Substitutions in a minibinder directed at a DUF664 domain-containing protein

The surface covered by the binder comprised neighbouring helices and adjoining loops of a DUF664 domain-containing protein from a Chloroflexota bacterium. It offered nonpolar side chains, exposed loop backbone and a positively charged edge. All structures and binding outcomes described here were computed, and none was measured in an experiment.

Target sequence: MMSSLSTIKTLFEYNCWANRRMLAACAGLTVEEWSREVNQSWGSVHKLLTHMFAAETVWLARWMGTSPKALRQAADFPTYGDLVRAWEGLNAETELFIAGCDEKALKREVAYTNTKGETRTFPLGQLMLHVANHATHHRGELAAMLSSFGVDHPEDDLLWYLRELKEGK

Starting binder, 80 residues: LKEAAQFMGDFSVLNAGSPNPLSKELMKLAVLFWSLSVKALNEEDDGNKEAAEEYRKQMVATADEFMRIHAEWEAEQAAR

Predicted complex (target, then binder):
């Protein structure tokens, strides 16, 4: 039986694993493919990946009790390499935060101000579930973009991660 | 302590993932500060006022160290 803490840790281990796999699938993109505007939603792989990174930085700050006013933009990370290095650092920071969580921390109410200026309050554990689920949504969008370029992408769903854990990987 | 938390949070968003060693240390202090704050709140909820105050003293020390290292970080940025 998984506790709430164990469930959240599994989800964030999965989230890091899935992000790394999808980011690695982007390593071979040409500059044109990286920047290609493919839809009206997130536009390009560059913009989508930057949004995914930036959203997680904002959520980490919110979990620590602040309401940041700014989001990092694609211009802050001009190249694939810039974003990979920043994201590796963010993953380490997130892992440190999660290691500091216990079951009581997950039940603590976290108040934050959204981009519309509205105050919201939820238990930390629910916000962590939201972030992991939201990242999965964006990885699906990324997969669709990569497929439209004819670029292979790996299996990144939670079940594939759980199978790797069973196999010792 | 509220002002320190806000300052640390703003720093963390603007400098997330930085390879700068001082930025990495500042992020570790920000997470430690948060962890201590949760422990203080938990002890307060349990009625352990002395333990809660001890955690708050550690939070103050952590914030002071953050500000000291942040001043080093600022000096490095200015020297670039």
């Amino acid at each position: 039986m998984m506790s709430s803490l164990s469930t959240i840790k599994t989800l964030f281990e999965y989230n890091c694993w899935a992000n790394r796999r999808m980011l690695a699938a982007c390593a071979g993109l040409t500059v044109e493919e990286w920047s290609r505007e493919v839809n009206q939603s997130w536009g390009s792989v560059h913009k989508l990946l930057t949004h995914m990174f930036a959203a997680e930085t904002v959520w980490l700050a919110r979990w620590m009790g602040t309401s940041p006013k700014a989001l990092r933009q694609a211009a802050d990370f001009p190249t694939y390499g810039d974003l990979v290095r920043a994201w590796e650092g963010l993953n380490a920071e997130t892992e440190l935060f999660i290691a500091g969580c216990d079951e009581k921390a997950l039940k603590r109410e976290v108040a934050y101000t959204n981009t519309k200026g509205e105050t919201r309050t939820f238990p930390l554990g629910q916000l962590m579930l939201h972030v992991a689920n939201h990242a999965t949504h964006h990885r699906g969008e990324l997969a669709a973009m990569l497929s439209s370029f004819g670029v292979d992408h790996p299996e990144d769903d939670l079940l594939w991660y759980l199978r790797e854990l069973k196999e010792g990987k | 302590l509220k002002e320190a938390a806000q300052f640390m949070g703003d720093f963390s968003v603007l400098n997330a993932g930085s390879p700068n060693p001082l930025s990495k240390e500042l992020m570790k202090l920000a997470v430690l500060f948060w962890s201590l704050s949760v422990k203080a709140l938990n002890e307060e909820d349990d009625g352990n006022k002395e333990a809660a105050e001890e955690y708050r003293k550690q939070m103050v020390a952590t914030a002071d160290e953050f500000m000291r290292i942040h001043a080093e970080w600022e000096a490095e940025q200015a020297a670039r």

In the starting model, the binder's first helix met the target loop around Pro68 and Arg72, and the binder loop that followed lay against target Thr57 and Glu93. The second helix crossed target Met64, Leu96 and Phe97 and continued to Lys104 and Arg108. Each candidate was made from, and compared with, the best design so far, termed the incumbent.

The first candidate combined W34F and S35G in the second helix. Binder Trp34 had rested against target Met64, Phe97, Gly100, Cys101 and Ala105 and hydrogen bonded to the backbone of Trp63, whereas binder Ser35 only grazed target Gly100. The pair came out behind in the prediction and was discarded. No reliable bound arrangement emerged. The smaller ring may have filled the site less well, or glycine may have loosened the helix, but these effects could not be separated.

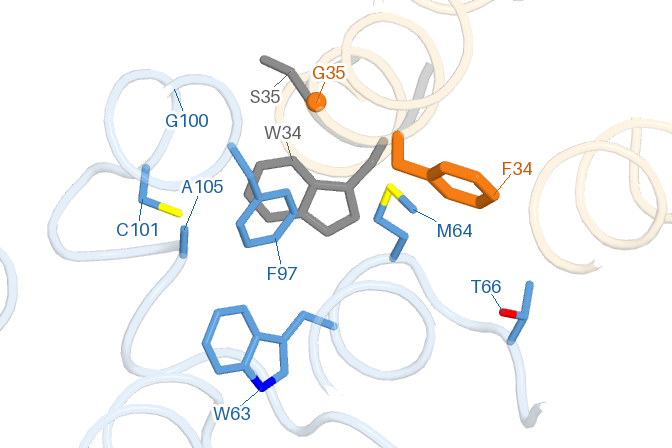
Binder substitutions W34F and S35G are shown near target Trp63, Met64, Phe97 and Gly100, with old side chains in gray, new ones in orange and target residues in blue. Throughout, dashed lines are the polar contacts of just the one model drawn; the text goes by what most predictions agree on, which may be fewer bonds.

M27L and N42S were made together in the same helix. Binder Met27 had contacted target Glu93, and binder Asn42 had lain against target Lys104 while hydrogen bonding to Arg108. The result was a predicted loss, leaving the starting design in place. The candidate's position on the target was uncertain. Serine may have been too short to reach the arginine, although a poorer fit of the branched leucine was also possible.

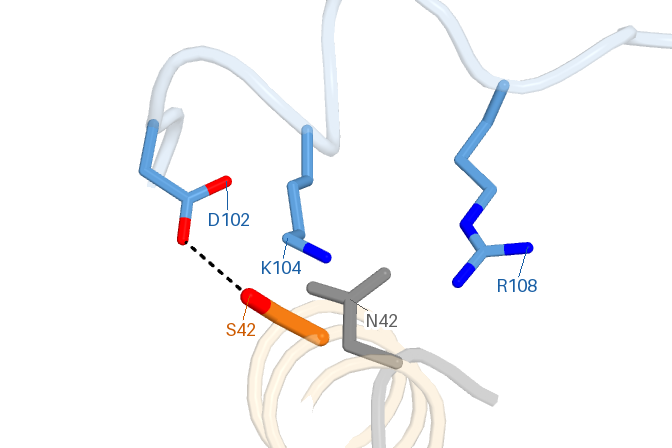
Binder substitution N42S is shown with target Asp102, Lys104 and Arg108.

A16R replaced a binder loop alanine that had touched target Thr57. This candidate was predicted to bind more weakly and was not kept. It yielded no dependable contacts, but a long, charged side chain plausibly suited the largely nonpolar surroundings poorly.

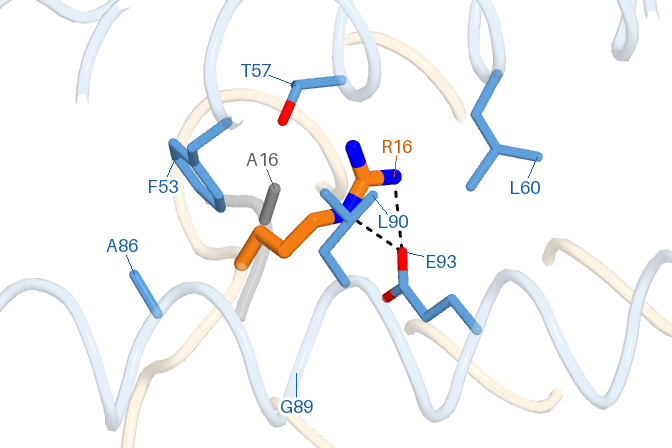
Binder substitution A16R is shown with target Phe53, Thr57, Leu90 and Glu93.

A16I exchanged the same alanine, beside target Thr57, for a branched hydrocarbon. The prediction was essentially unchanged, and alanine was retained. Binder Ile16 reached target Phe53 and Leu90 as well as Thr57, but binder Gly17 lost its backbone hydrogen bond to target Glu93, and binder Lys28 lost contact with target Leu96. The site thus appeared to accept nonpolar bulk, at a cost elsewhere that cancelled the benefit.

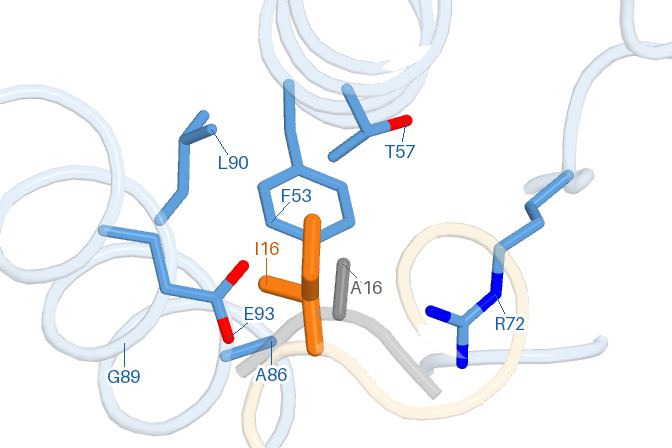
Binder substitution A16I is shown among target Phe53, Thr57, Leu90 and Glu93.

A30F altered a second-helix alanine that had made only glancing contact with target Met64. It produced a large predicted gain and became the incumbent. Binder Phe30 lay against target Met64 and Thr66. Elsewhere, binder Asp10 gained a hydrogen bond to the backbone of target Lys69, and binder Met27 and Val38 reached target Leu60 and Arg108, respectively. The ring probably covered nonpolar surface that alanine had left open and seated the binder better, outweighing the loss of the hydrogen bond from binder Trp34 to target Trp63.

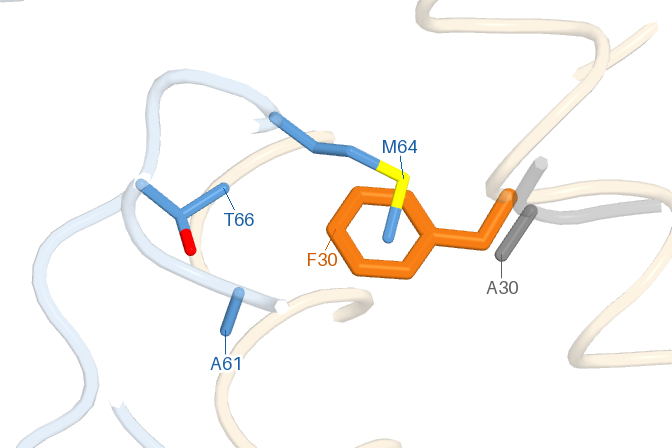
Binder substitution A30F is shown with target Ala61, Met64 and Thr66.

L14A shortened a first-helix leucine that had touched target Ala70 and, through its backbone, hydrogen bonded to Arg72. The candidate came out behind the A30F incumbent in the prediction and was dropped. The backbone bond survived, but binder Ala14 and Val13 both lacked contact with target Ala70, and the bond from binder Asp10 to target Lys69 disappeared. The leucine side chain therefore seemed to help hold this helix against the target loop.

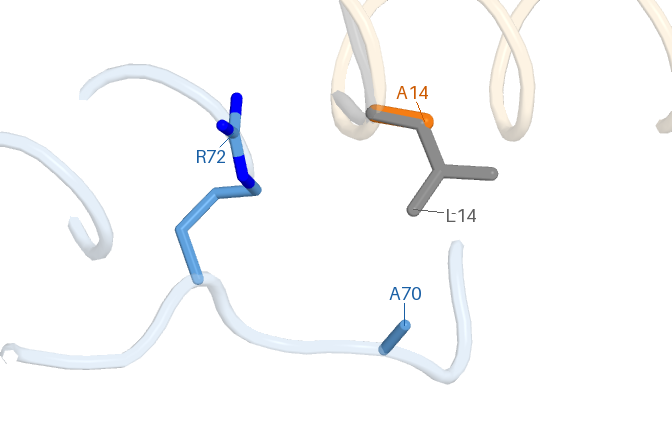
Binder substitution L14A is shown beside target Ala70 and Arg72.

G9P and L14F were combined in the first helix. Binder Gly9 had lightly brushed target Ala61, Thr66 and Pro68, while binder Leu14 had engaged target Ala70 and Arg72. A large predicted loss followed, and neither substitution was kept. The complex could not be modelled with confidence. Proline lacks the amide hydrogen needed within a helix and was a plausible cause, but the phenylalanine could also have contributed.

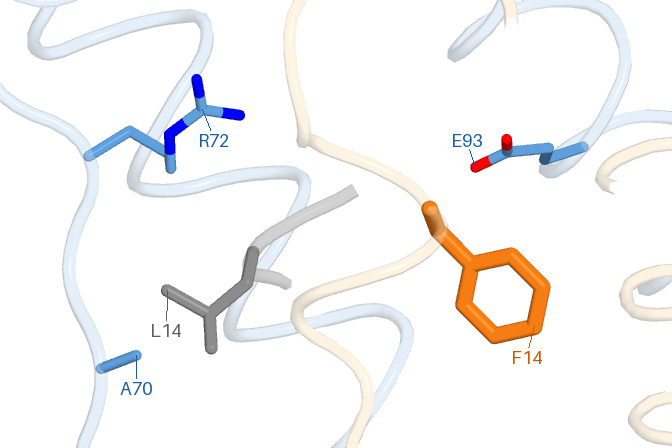
Binder substitution L14F, superposed on the incumbent's pose, is shown with target Ala70, Arg72 and Glu93.

G17A added a methyl group to the binder loop glycine whose backbone had hydrogen bonded to target Glu93. The candidate was predicted to bind much more weakly, so the incumbent stood. No well-defined binding mode was found. The loop may have required backbone angles that favor glycine, or a closer approach to the target than a side chain allowed.

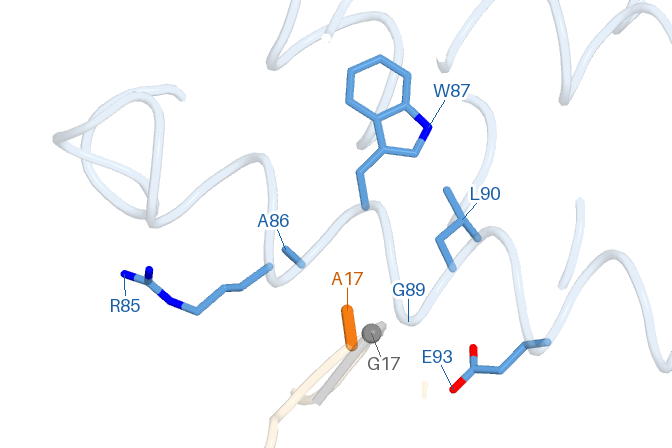
Binder substitution G17A is shown with target Ala86, Gly89, Leu90 and Glu93.

G9Q and A16T placed polar side chains at binder Gly9, which had skimmed target Ala61, Thr66 and Pro68, and at binder Ala16, which had met target Thr57. This candidate fell far behind in the prediction and was set aside. Its contacts could not be assigned reliably. Because position 16 had tolerated the similarly branched isoleucine, crowding by glutamine seemed the likelier cause, although threonine's polarity was not excluded.

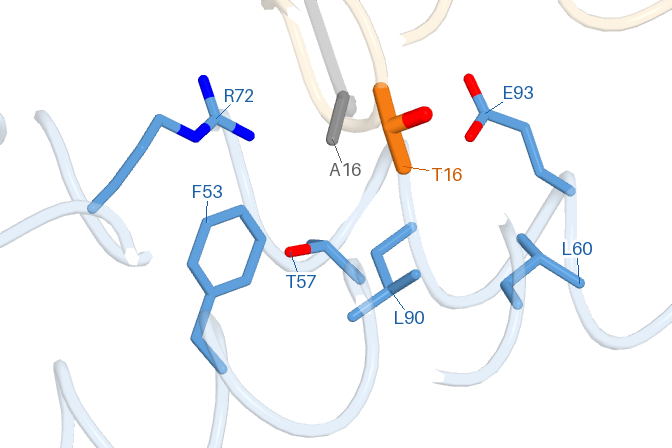
Binder substitution A16T is shown near target Phe53, Thr57, Leu60 and Leu90.

G9L alone put a nonpolar, helix-favoring residue where glycine had lain just within reach of target Ala61, Thr66 and Pro68. The predicted loss was large, and glycine stayed. The binder had no convincing placement. Since leucine ordinarily suits a helix better than glycine does, a lack of room against the target was the probable explanation.

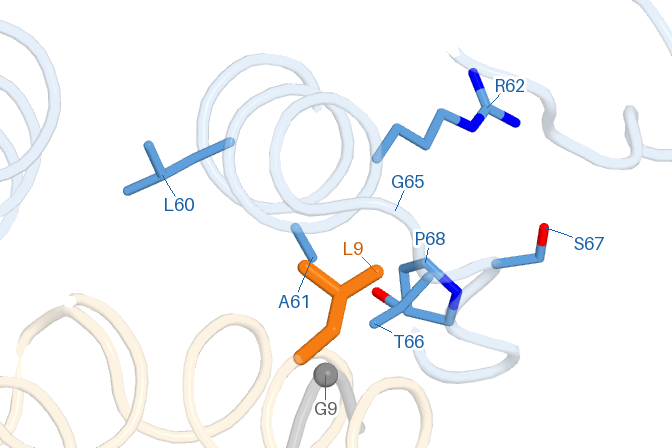
Binder substitution G9L, superposed on the incumbent's pose, is shown with target Ala61, Thr66 and Pro68.

G17W was paired with L41Y. Binder Gly17 had supplied the backbone bond to target Glu93, and binder Leu41, in the second helix, had leaned on target Arg108. Predicted binding was far weaker, and the incumbent was unchanged. No trustworthy complex was obtained. Given the result with alanine at position 17, tryptophan could have accounted for the loss, leaving the tyrosine's effect unknown.

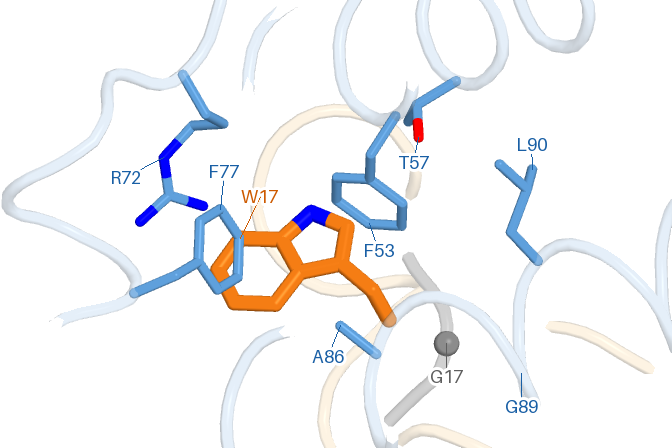
Binder substitution G17W is shown with target Phe53, Arg72, Ala86 and Leu90.

G9F introduced an aromatic ring at the first-helix glycine bordering target Ala61, Thr66 and Pro68. It came out far behind in the prediction and was not carried forward. The binding mode was unresolved. Every candidate replacing binder Gly9 had now fared poorly whatever its chemistry, suggesting that the faint contacts of glycine marked a tight approach with no space to fill.

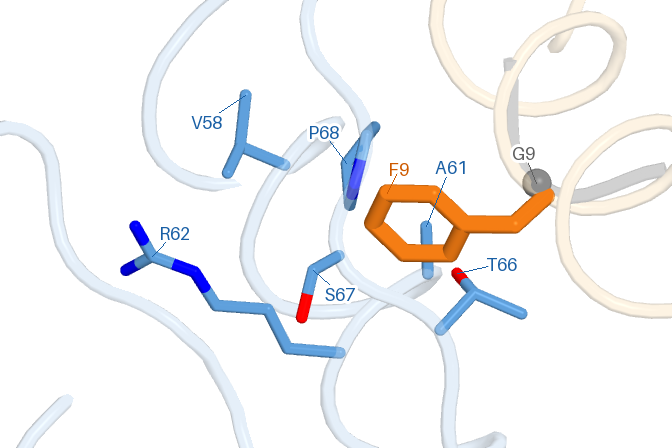
Binder substitution G9F, superposed on the incumbent's pose, is shown with target Val58, Ala61, Thr66 and Pro68.

M27F changed the second-helix methionine that, in the incumbent, had touched target Leu60 and Glu93. The candidate was predicted to bind more tightly and became the incumbent, carrying both M27F and A30F. Binder Phe27 kept those contacts and added target Met64 and Leu96. A broad, rigid ring probably covered this hydrophobic patch more fully than flexible methionine. The leucine tried earlier offered less reach, though it had been accompanied by N42S and had preceded A30F.

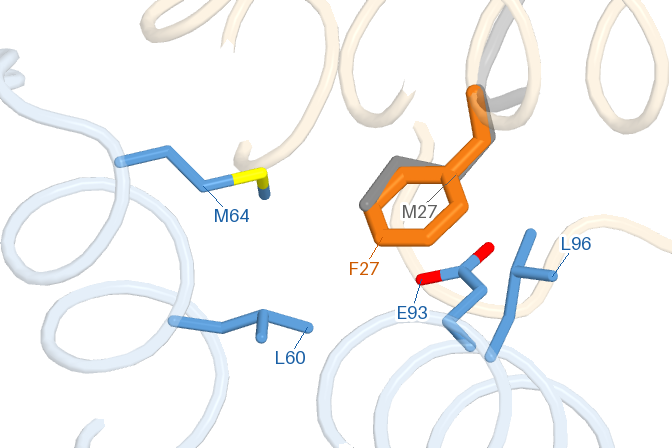
Binder substitution M27F is shown among target Leu60, Met64, Glu93 and Leu96.

L41D and H70Y were introduced together. Binder Leu41 had rested on target Arg108, whereas binder His70, in the third helix, had no persistent target contact. The candidate drew level in the prediction and was not adopted. Binder Asp41 formed a salt bridge with target Arg108, and binder Tyr70 still made no lasting contact. The charge pair may simply have replaced nonpolar contact of similar value, since water competes strongly for exposed charges.

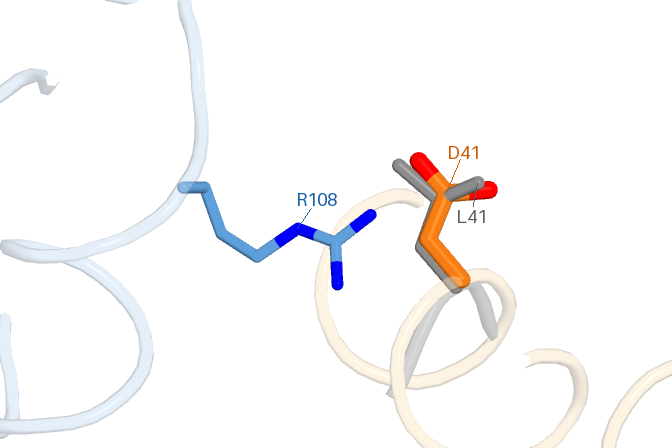
Binder substitution L41D is shown beside target Arg108.

Q6E and D10E placed two glutamates in the first helix. Binder Gln6 had hydrogen bonded to the backbone of target Ser67, and in this incumbent binder Asp10 only grazed target Pro68 and Lys69. The pair came out ahead in the prediction, and both substitutions were carried forward. Binder Glu6 kept the Ser67 bond and added contact with target Thr66. Binder Glu10 lay along target Pro68, Lys69 and Ala70, hydrogen bonding to the backbone of Lys69 and Ala70. Binder Phe30 also reached target Ala61, while binder Val31 lost contact with target Phe97. The extra methylene at position 10 probably brought the carboxylate within better reach of the loop's amides, but neither substitution was tested alone.

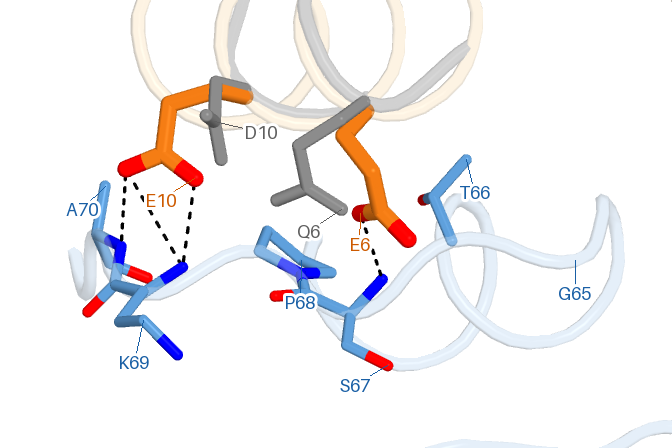
Binder substitutions Q6E and D10E are shown along the target loop from Gly65 to Ala70.

L14I substituted an isomer for the binder leucine that had contacted target Ala70 and bonded through its backbone to Arg72. The prediction showed no appreciable difference, so leucine remained. Binder Ile14 preserved both interactions, although binder Glu10 no longer nestled against target Ala70. Taken with L14A, this suggested that aliphatic bulk mattered here more than the exact branching.

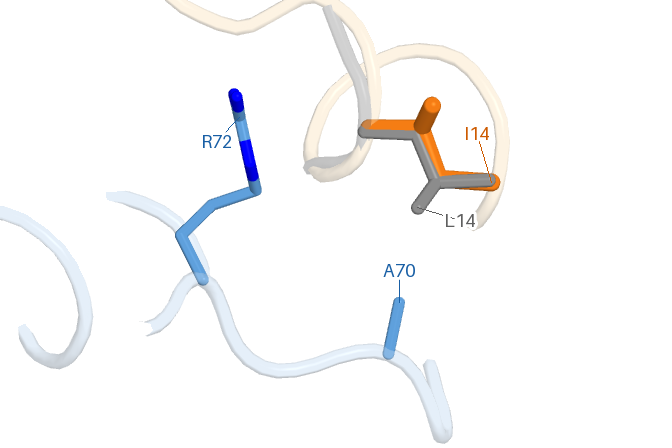
Binder substitution L14I is shown with target Ala70 and Arg72.

The best design overall carried Q6E, D10E, M27F and A30F. It was predicted to bind far more tightly than the starting design, and its interface was modelled with confidence.

Final binder sequence: LKEAAEFMGEFSVLNAGSPNPLSKELFKLFVLFWSLSVKALNEEDDGNKEAAEEYRKQMVATADEFMRIHAEWEAEQAAR

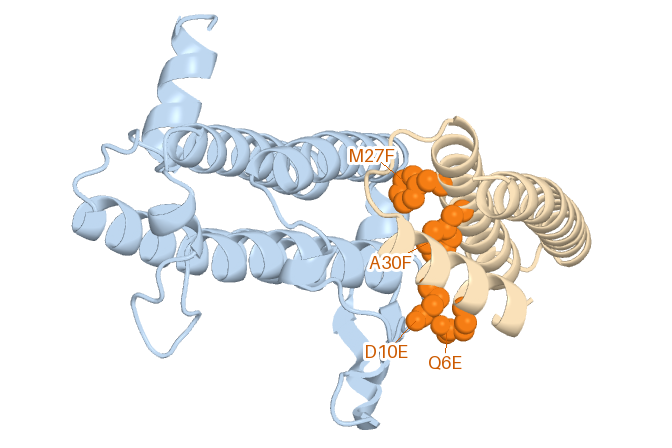
The whole final complex is shown with the target in pale blue, the binder in pale orange and the side chains that differ from the start as orange spheres.

Overall, the predictions favored aromatic side chains over the target's nonpolar patch around Leu60, Met64, Leu96 and Phe97. Binder Phe27, Phe30 and the original Trp34 converged on target Met64, supported by binder Val31. Along the target loop from Thr66 to Arg72, they favored glutamates at binder positions 6 and 10, taken as a pair, to accept backbone hydrogen bonds, with Val13 retained and leucine or isoleucine at position 14. At the charged edge, binder Val38, Leu41, Asn42 and Asp45 engaged target Arg108, and a candidate with aspartate at position 41 offered no predicted advantage.

The predictions also favored keeping glycine at binder positions 9 and 17, and alanine or isoleucine at position 16. They disfavored arginine at 16, alanine at 14, and the pairs W34F with S35G and M27L with N42S. Sparse contact alone was a poor guide to where bulk belonged: binder Ala30 and Gly9 both scarcely met the target, yet phenylalanine gave a large predicted gain at the former and a large predicted loss at the latter.